User: The target is a DNA-binding HxlR family transcriptional regulator from Actinomycetes.

Target sequence: MSIAIDVVGGKWKLHLMWVLAEGPQRFGQIRRLLTGVSEKVLAENLRHLEAAGVVHREIYPEIPPRVEYSLTPRGEELSEALSALEAWGDKHRDHVLSCELSTA

Starting nanobody: QVQLQESGGGLVQPGGSLRLSCAASGFTSGYNVMSWVRQAPGEGREWVSRIGLRFGTAYYADSVKGRFTIARDNVKNTLYLLMDSLKSDDTAVYYCARSLGERVDSGSSVYWGQGTQVTVSS

This is the structural model for those sequences.
């Protein structure tokens, strides 16, 4: 559990996993989808996910070069685990929201 | 009780157009990717197009780029494939799929419809 939290923890890494779960994306496309993230913060979070082996960066030899980010097979496994948590939250939303989420 | 039901297939002349629909129901929020996959007679399944339901990013196989358009209606839970400039090579059964991620390989993470036949003949 703590290793998975280290990988996706923080404001932007979970959102990056959600964006890349739909398919490969260029840096500028990710930034437009994640409103409010700075270039420096986005690059840092992508580097962390790449270092953790869950994101792959591919450089296509075009002119100018095209760089895409995608999930690795390990990242796809993590994304499926995260989607199972999302499904659990959806299933139990009414109960959870009726009780205590106002303090968060 | 998840369900995917395709419709809109048929017989069309080369250069013609069709719109496929896929009605989806019973899915939880974790299943945020929808795809079209086709299978020609005697061939394996070929991925055609994918769209994310959360962000709306669309992806296409090279064989259909510029001719096919994937679209979604999240209110109606319906996926569309608009097919223009159809060729005989597009003849196949077209399947709708819904998944947790971009992969549509066999596995527990993917739900499939029953398919709709598209036939392009001269």

All structures and outcomes here are computed predictions of binding, not measurements. What does the first trial, the binder edit S29->R, do?

Model: S29, in CDR1, only grazes target E86, A87 and D90. The variant ranks about level with the start, which remains the working design. Arginine forms salt bridges with E86 and D90, but the cost of shedding water may offset them.

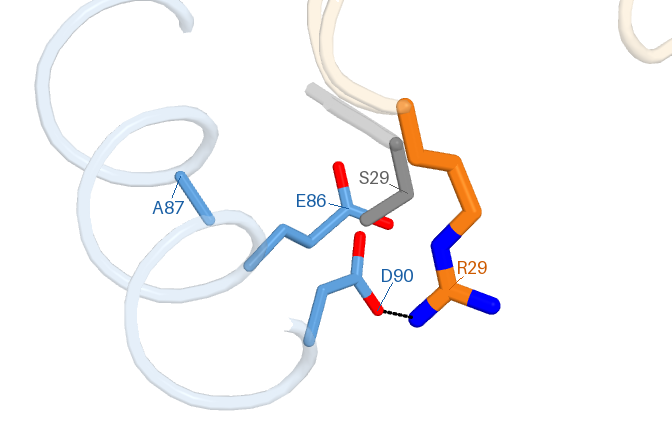
S29->R beside target E86, A87 and D90, with the old side chain gray, the new one orange and target residues blue. Dashes in these pictures mark polar contacts in a single prediction; the text follows the consensus of the predictions, so the two can differ.

User: What about F55->N in CDR2?

Model: F55 rests against target W18, V19, E22 and L33, and its backbone hydrogen-bonds to E22. The edit is computed to be unfavorable. No reliable pose emerges, but a small polar amide probably suits this largely hydrophobic patch poorly.

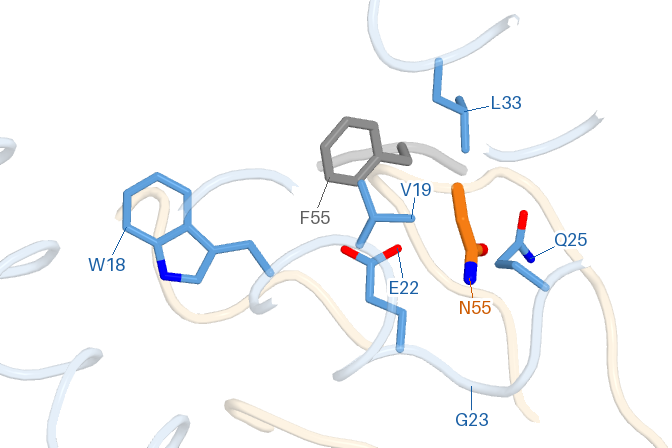
F55->N near target W18, V19, E22 and L33.

User: And S29->R + R54->W?

Model: S29 makes only glancing contact. R54, in CDR2, lies against target W18, salt-bridges E86 and hydrogen-bonds to E22 through its own backbone. The pair ranks worse, with an uncertain pose. Since S29->R alone is neutral, R54->W is the likely cause, perhaps through the lost charge pair.

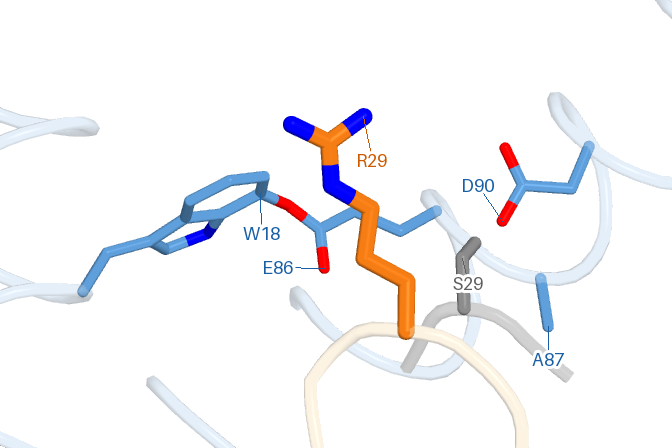
S29->R with target W18, E86, A87 and D90.

User: How does F55->Y fare?

Model: F55 covers the target patch around W18, V19 and L33. The ranking hardly moves, and phenylalanine stays. Keeping an aromatic ring may be enough, though this variant cannot be placed with confidence.

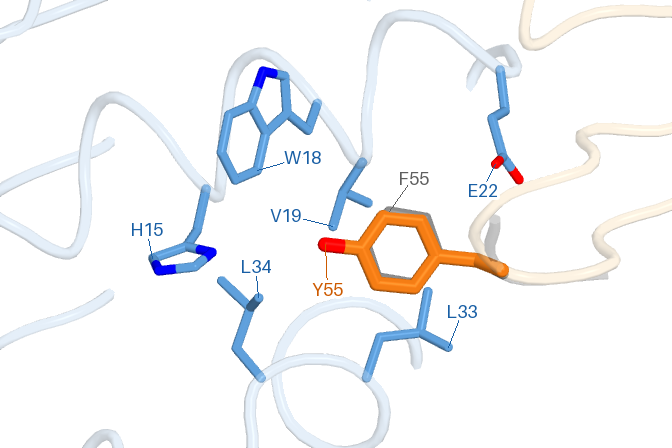
F55->Y among target H15, W18, V19, E22, L33 and L34.

User: What happens with R50->S?

Model: R50, in CDR2, hydrogen-bonds to the backbone of target E22. Serine ranks worse. Its contacts are unresolved, so the reason is unclear.

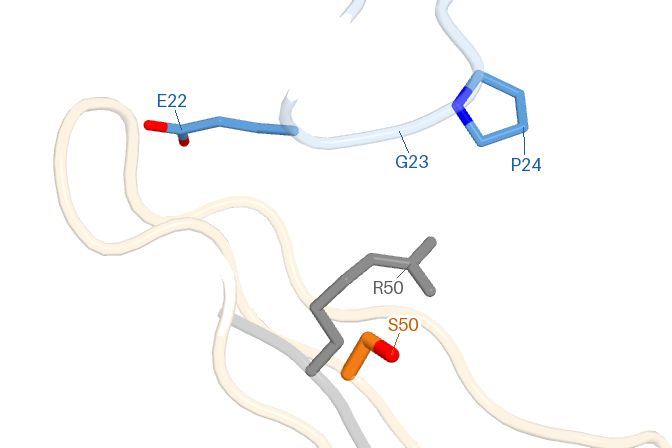
R50->S near target E22, G23 and P24.

User: And R54->I + F55->R + G56->K?

Model: In CDR2, R54 pairs with target E86, F55 covers the W18 patch, and G56 brushes target E22. The combination is computed to be unfavorable and has no dependable pose. Losing both the salt bridge and the ring is a plausible cause, but the edits are not separated.

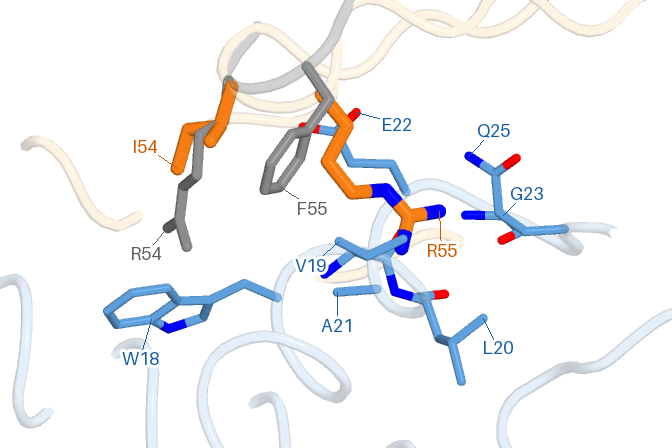
F55->R and R54->I laid onto the working design's pose, near target W18, V19 and E22.

User: What does G52->H + E102->N + S109->R do?

Model: G52, in CDR2, skims target E22. In CDR3, E102 shares a backbone hydrogen bond with target A21 and sits near the like-charged target E76, while S109 hydrogen-bonds to target E80. This set ranks worse. The pose is uncertain; histidine may crowd the space glycine leaves, though any of the three could be responsible.

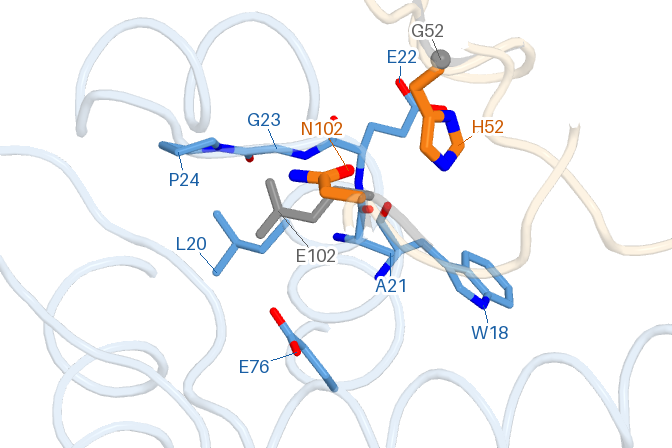
E102->N and G52->H laid onto the working design's pose, near target A21, E22 and E76.

User: How about S29->G + N32->D + F55->L?

Model: In CDR1, S29 lightly touches the target helix around A87, and N32 grazes target E22 and E86. F55 sits on the hydrophobic patch. The result is computed to be unfavorable. Without a trustworthy pose, repulsion of the new aspartate and loss of the ring are only possibilities.

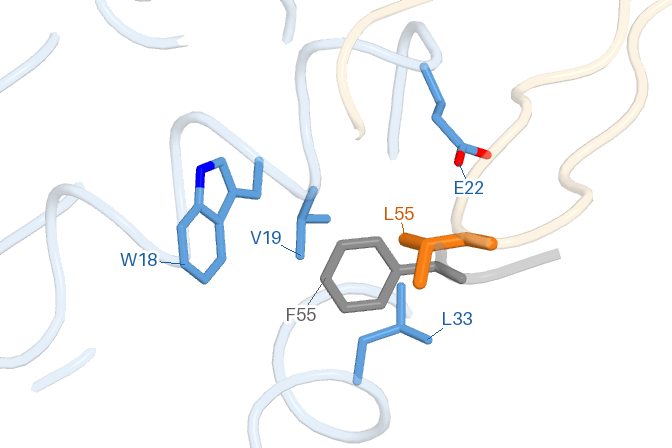
F55->L with target W18, V19, E22 and L33.

User: And E102->Y alone?

Model: E102 bonds backbone to backbone with target A21, its charge close to target E76. Tyrosine ranks better and enters the working design. It keeps the backbone bond and settles against target E22, G23 and P24, probably trading repulsion for useful packing.

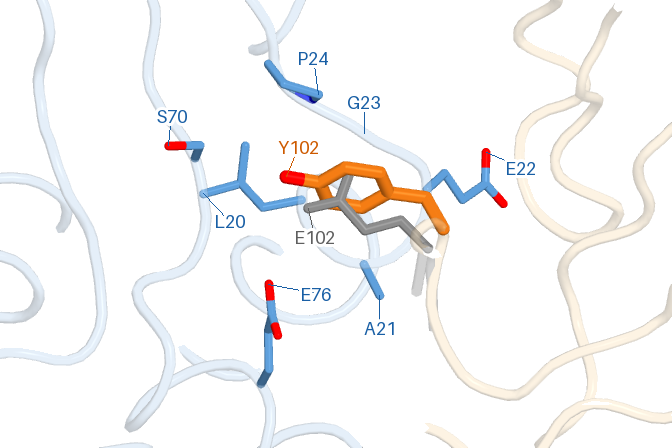
E102->Y beside target A21, E22, G23, P24 and E76.

User: What does S108->K do?

Model: S108, in CDR3, hydrogen-bonds to target E80. The ranking is essentially unchanged, so the edit is dropped. Lysine finds no lasting partner, while binder V33 gains contact with target E22. The serine's bond appears dispensable.

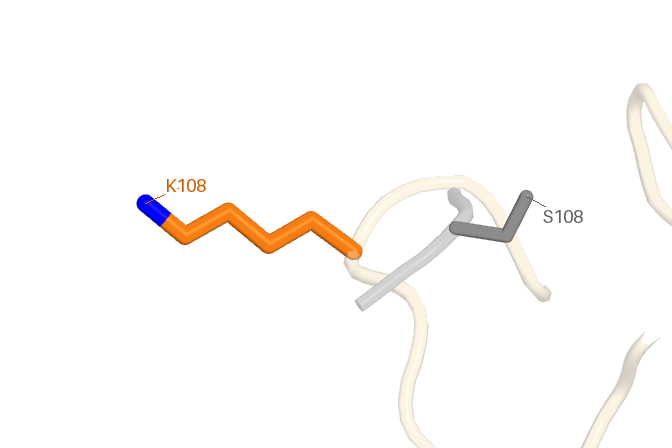
S108->K, with the old binder laid onto the new pose and no target residue close enough to draw.

User: And G30->N + R50->G?

Model: G30, in CDR1, brushes target S83 and E86, and R50 bonds to target E22's backbone. The pair ranks about the same and is not kept. N30 touches target S83 and hydrogen-bonds to its backbone, while G50 loses contact. Binder N32 and V33 gain packing as S29 and Y59 lose some. Given the cost of R50->S, gains and losses may cancel here.

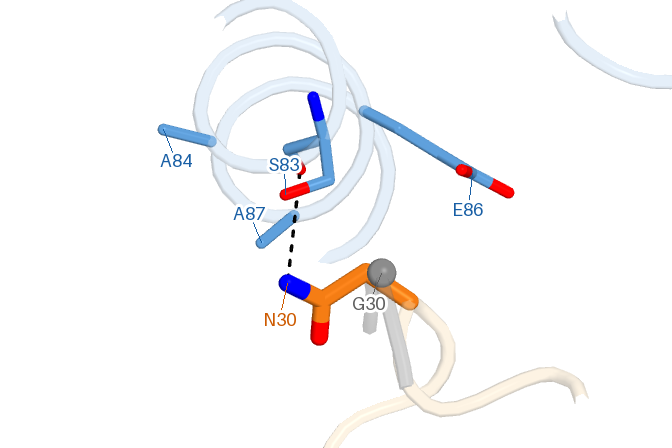
G30->N near target S83, A84, E86 and A87.

User: What about T28->Y + S29->R + G101->N?

Model: T28, in CDR1, scarcely reaches target A87, and G101, in CDR3, skims target A21. In the working design, S29 hydrogen-bonds to target D90 and the E86 backbone. The trio ranks far better and is carried forward.

Y28 lies along target A87, D90 and K91. R29 salt-bridges target D90 and bonds through its backbone to A87 and D90, despite the nearby positive charge of target R93. N101 rests on target A21 and hydrogen-bonds to S79 and the E76 backbone. Binder Y102 also exchanges contact with target P24 for L71. Larger side chains seem to fill unused space in both loops, but no single edit can take the credit.

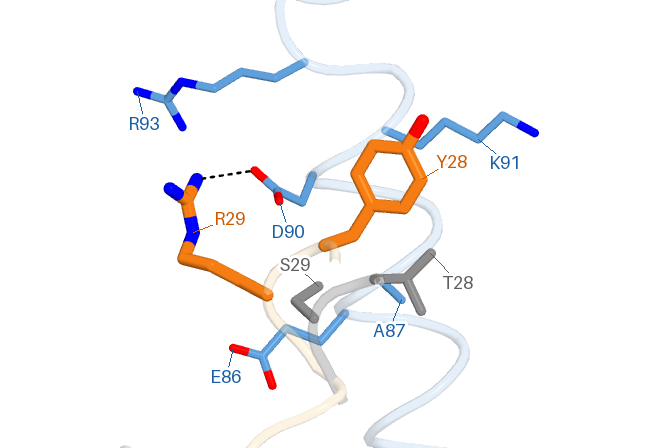
S29->R and T28->Y with target E86, A87, D90, K91 and R93.

User: How does Y31->R fare?

Model: Y31, in CDR1, leans on target A87. The edit is computed to be strongly unfavorable. Arginine holds no steady contact, Y28 loses target K91, and R29 and T57 lose hydrogen bonds to target A87 and E22, respectively. The ring may brace CDR1 against the helix.

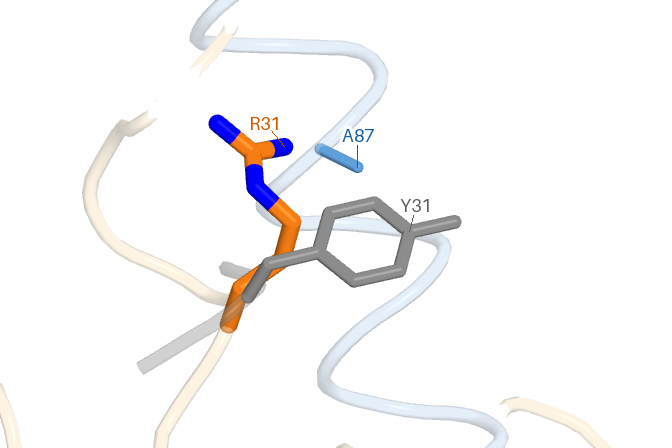
Y31->R beside target A87.

User: And Y28->K + F55->Y + Y102->L?

Model: Y28 covers target A87, D90 and K91, and F55 the W18 patch. Y102 contacts target A21, E22, G23, L71 and E76. This variant ranks far worse, with no reliable pose. F55->Y is neutral in the starting design, so losing the other two rings is the likelier cause.

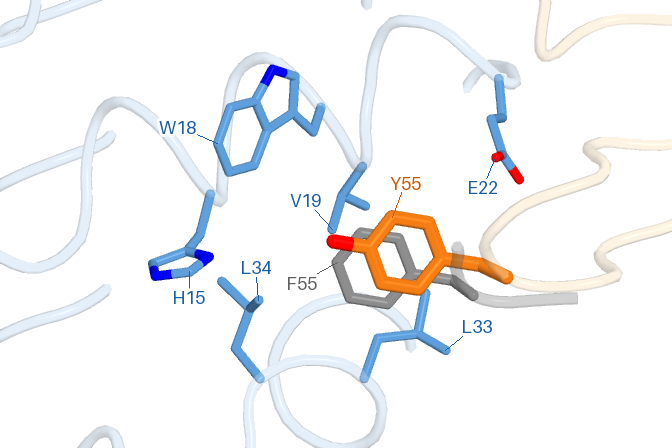
F55->Y near target H15, W18, V19, E22, L33 and L34.

User: What does T57->N + S109->G do?

Model: T57, in CDR2, hydrogen-bonds to target E22 through both backbone and side chain, while S109 now has no stable contact. The pair ranks worse. N57 adds a bond to target Q25, G109 grazes target E80, and F55 loses target L34. These changes do not clearly explain the result; glycine may loosen CDR3.

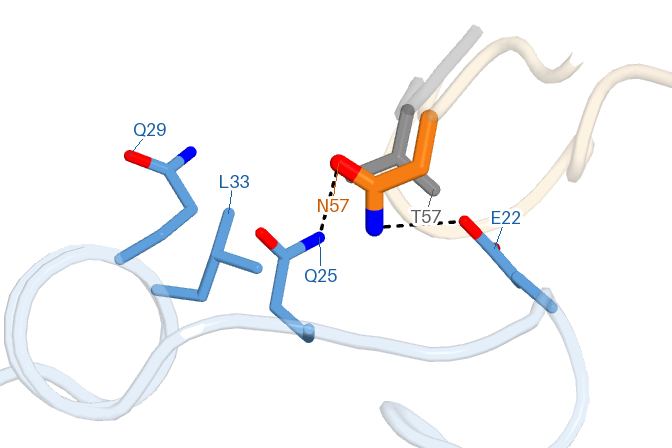
T57->N with target E22, Q25, Q29 and L33.

User: What about Y102->S?

Model: Y102 spans the target surface from A21 and G23 to L71, hydrogen-bonding to E76 and the A21 backbone. Serine is computed to be highly unfavorable. It only brushes A21 and E76, and neighboring binder N101 also slips off A21. Despite some new contacts elsewhere, the ring's bulk seems important for seating CDR3.

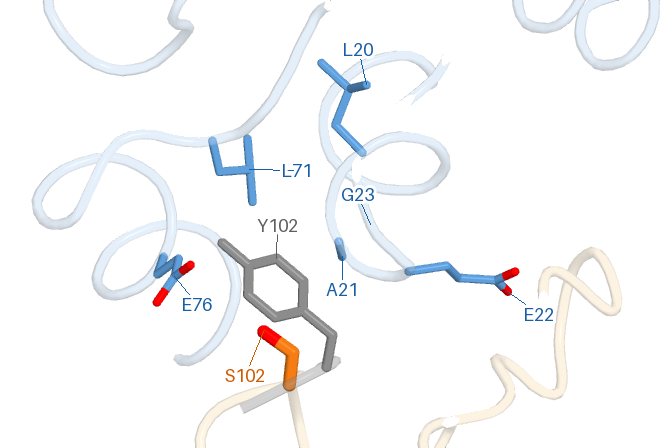
Y102->S among target A21, E22, G23, L71 and E76.

User: And T57->N + A58->I?

Model: T57 bonds to target E22, while its CDR2 neighbor A58 makes no steady contact. The pair ranks better and joins the working design. N57 keeps the E22 bonds, nestles against that residue and hydrogen-bonds to target Q25. I58 stays off the target. Since T57->N ranks worse alongside S109->G, the accompanying edit matters; isoleucine might help shape the loop.

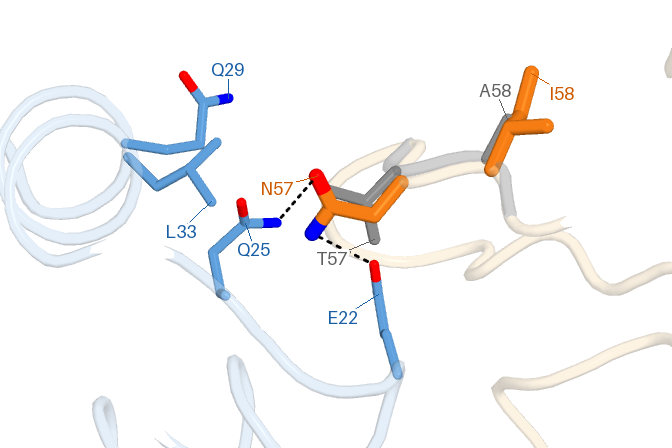
T57->N and A58->I with target E22, Q25, Q29 and L33.

User: How does Y28->T + N57->I + D105->S do?

Model: Y28 lies along target A87, D90 and K91, N57 bonds to target E22 and Q25, and D105, in CDR3, has no steady partner. Together the edits rank far worse. I57 contacts target V19, E22, Q25 and L33 but lacks side-chain hydrogen bonds. T28 hardly reaches target A87, and binder R29 and Y31 lose their hold there too. A loosened CDR1 probably contributes, although no edit is isolated.

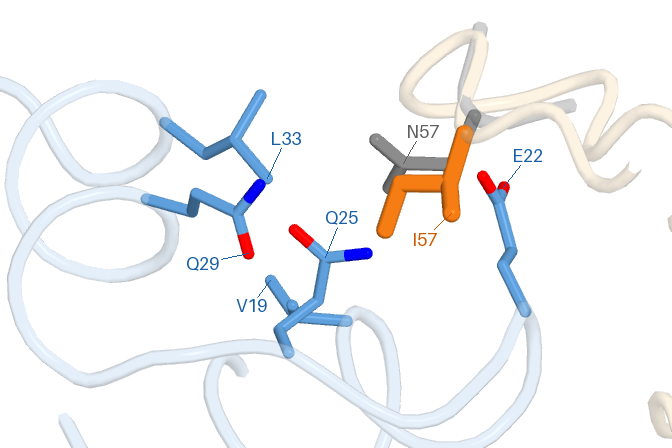
N57->I beside target V19, E22, Q25, Q29 and L33.

User: What happens with Y102->F?

Model: Y102 sits against target A21, E22, G23 and L71 and hydrogen-bonds to E76. Phenylalanine is computed to be unfavorable. It keeps the A21 backbone bond but loses the E76 hydrogen bond and the E22 and L71 contacts, while binder N101 loses its bond to target S79. The hydroxyl likely helps position the ring.

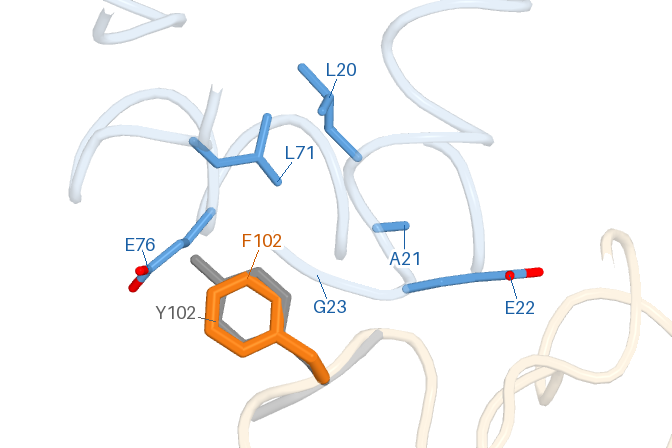
Y102->F near target A21, E22, G23, L71 and E76.

User: Which design ranks best overall, and what does this target want?

Model: The best carries T28->Y + S29->R + T57->N + A58->I + G101->N + E102->Y. It ranks far better than the start, with a confidently predicted interface.

Final sequence: QVQLQESGGGLVQPGGSLRLSCAASGFYRGYNVMSWVRQAPGEGREWVSRIGLRFGNIYYADSVKGRFTIARDNVKNTLYLLMDSLKSDDTAVYYCARSLNYRVDSGSSVYWGQGTQVTVSS

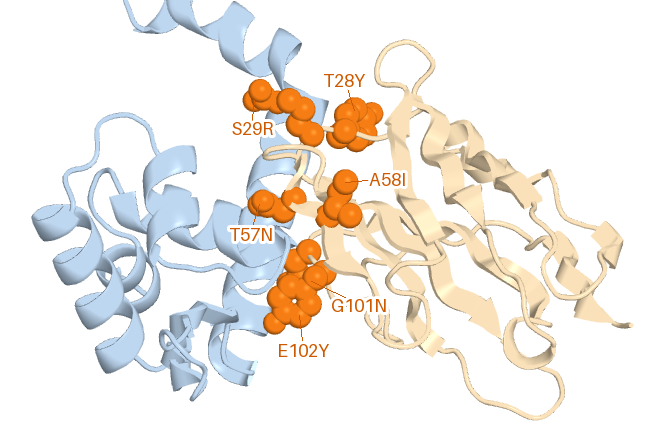
The final complex, with the target pale blue, the binder pale orange and side chains that differ from the start as orange spheres.

The predictions favor aromatic packing supported by hydrogen bonds across all three loops. In CDR1, that means tyrosines at 28 and 31 against the target helix around A87, with R29 beside target D90. In CDR2, they favor a ring at 55 on the hydrophobic patch and R54 paired with target E86, while binder R50, N57 and Y59 hydrogen-bond along target E22 to Q25. In CDR3, position 102 does best with both tyrosine's ring and its hydroxyl. Around it, L100 rests near target S83, N101 bonds to target S79, and R103 pairs with target E76 and E80. The gains at binder 28, 29, 57, 58 and 101 appear only in combinations.

The predictions argue against swapping the interface rings for small polar or charged residues, or placing an acid beside target E76. Although the site is acidic, simply adding positive charge is not predicted to strengthen binding: as single edits, it changes little at binder 29 and 108 and costs heavily at 31.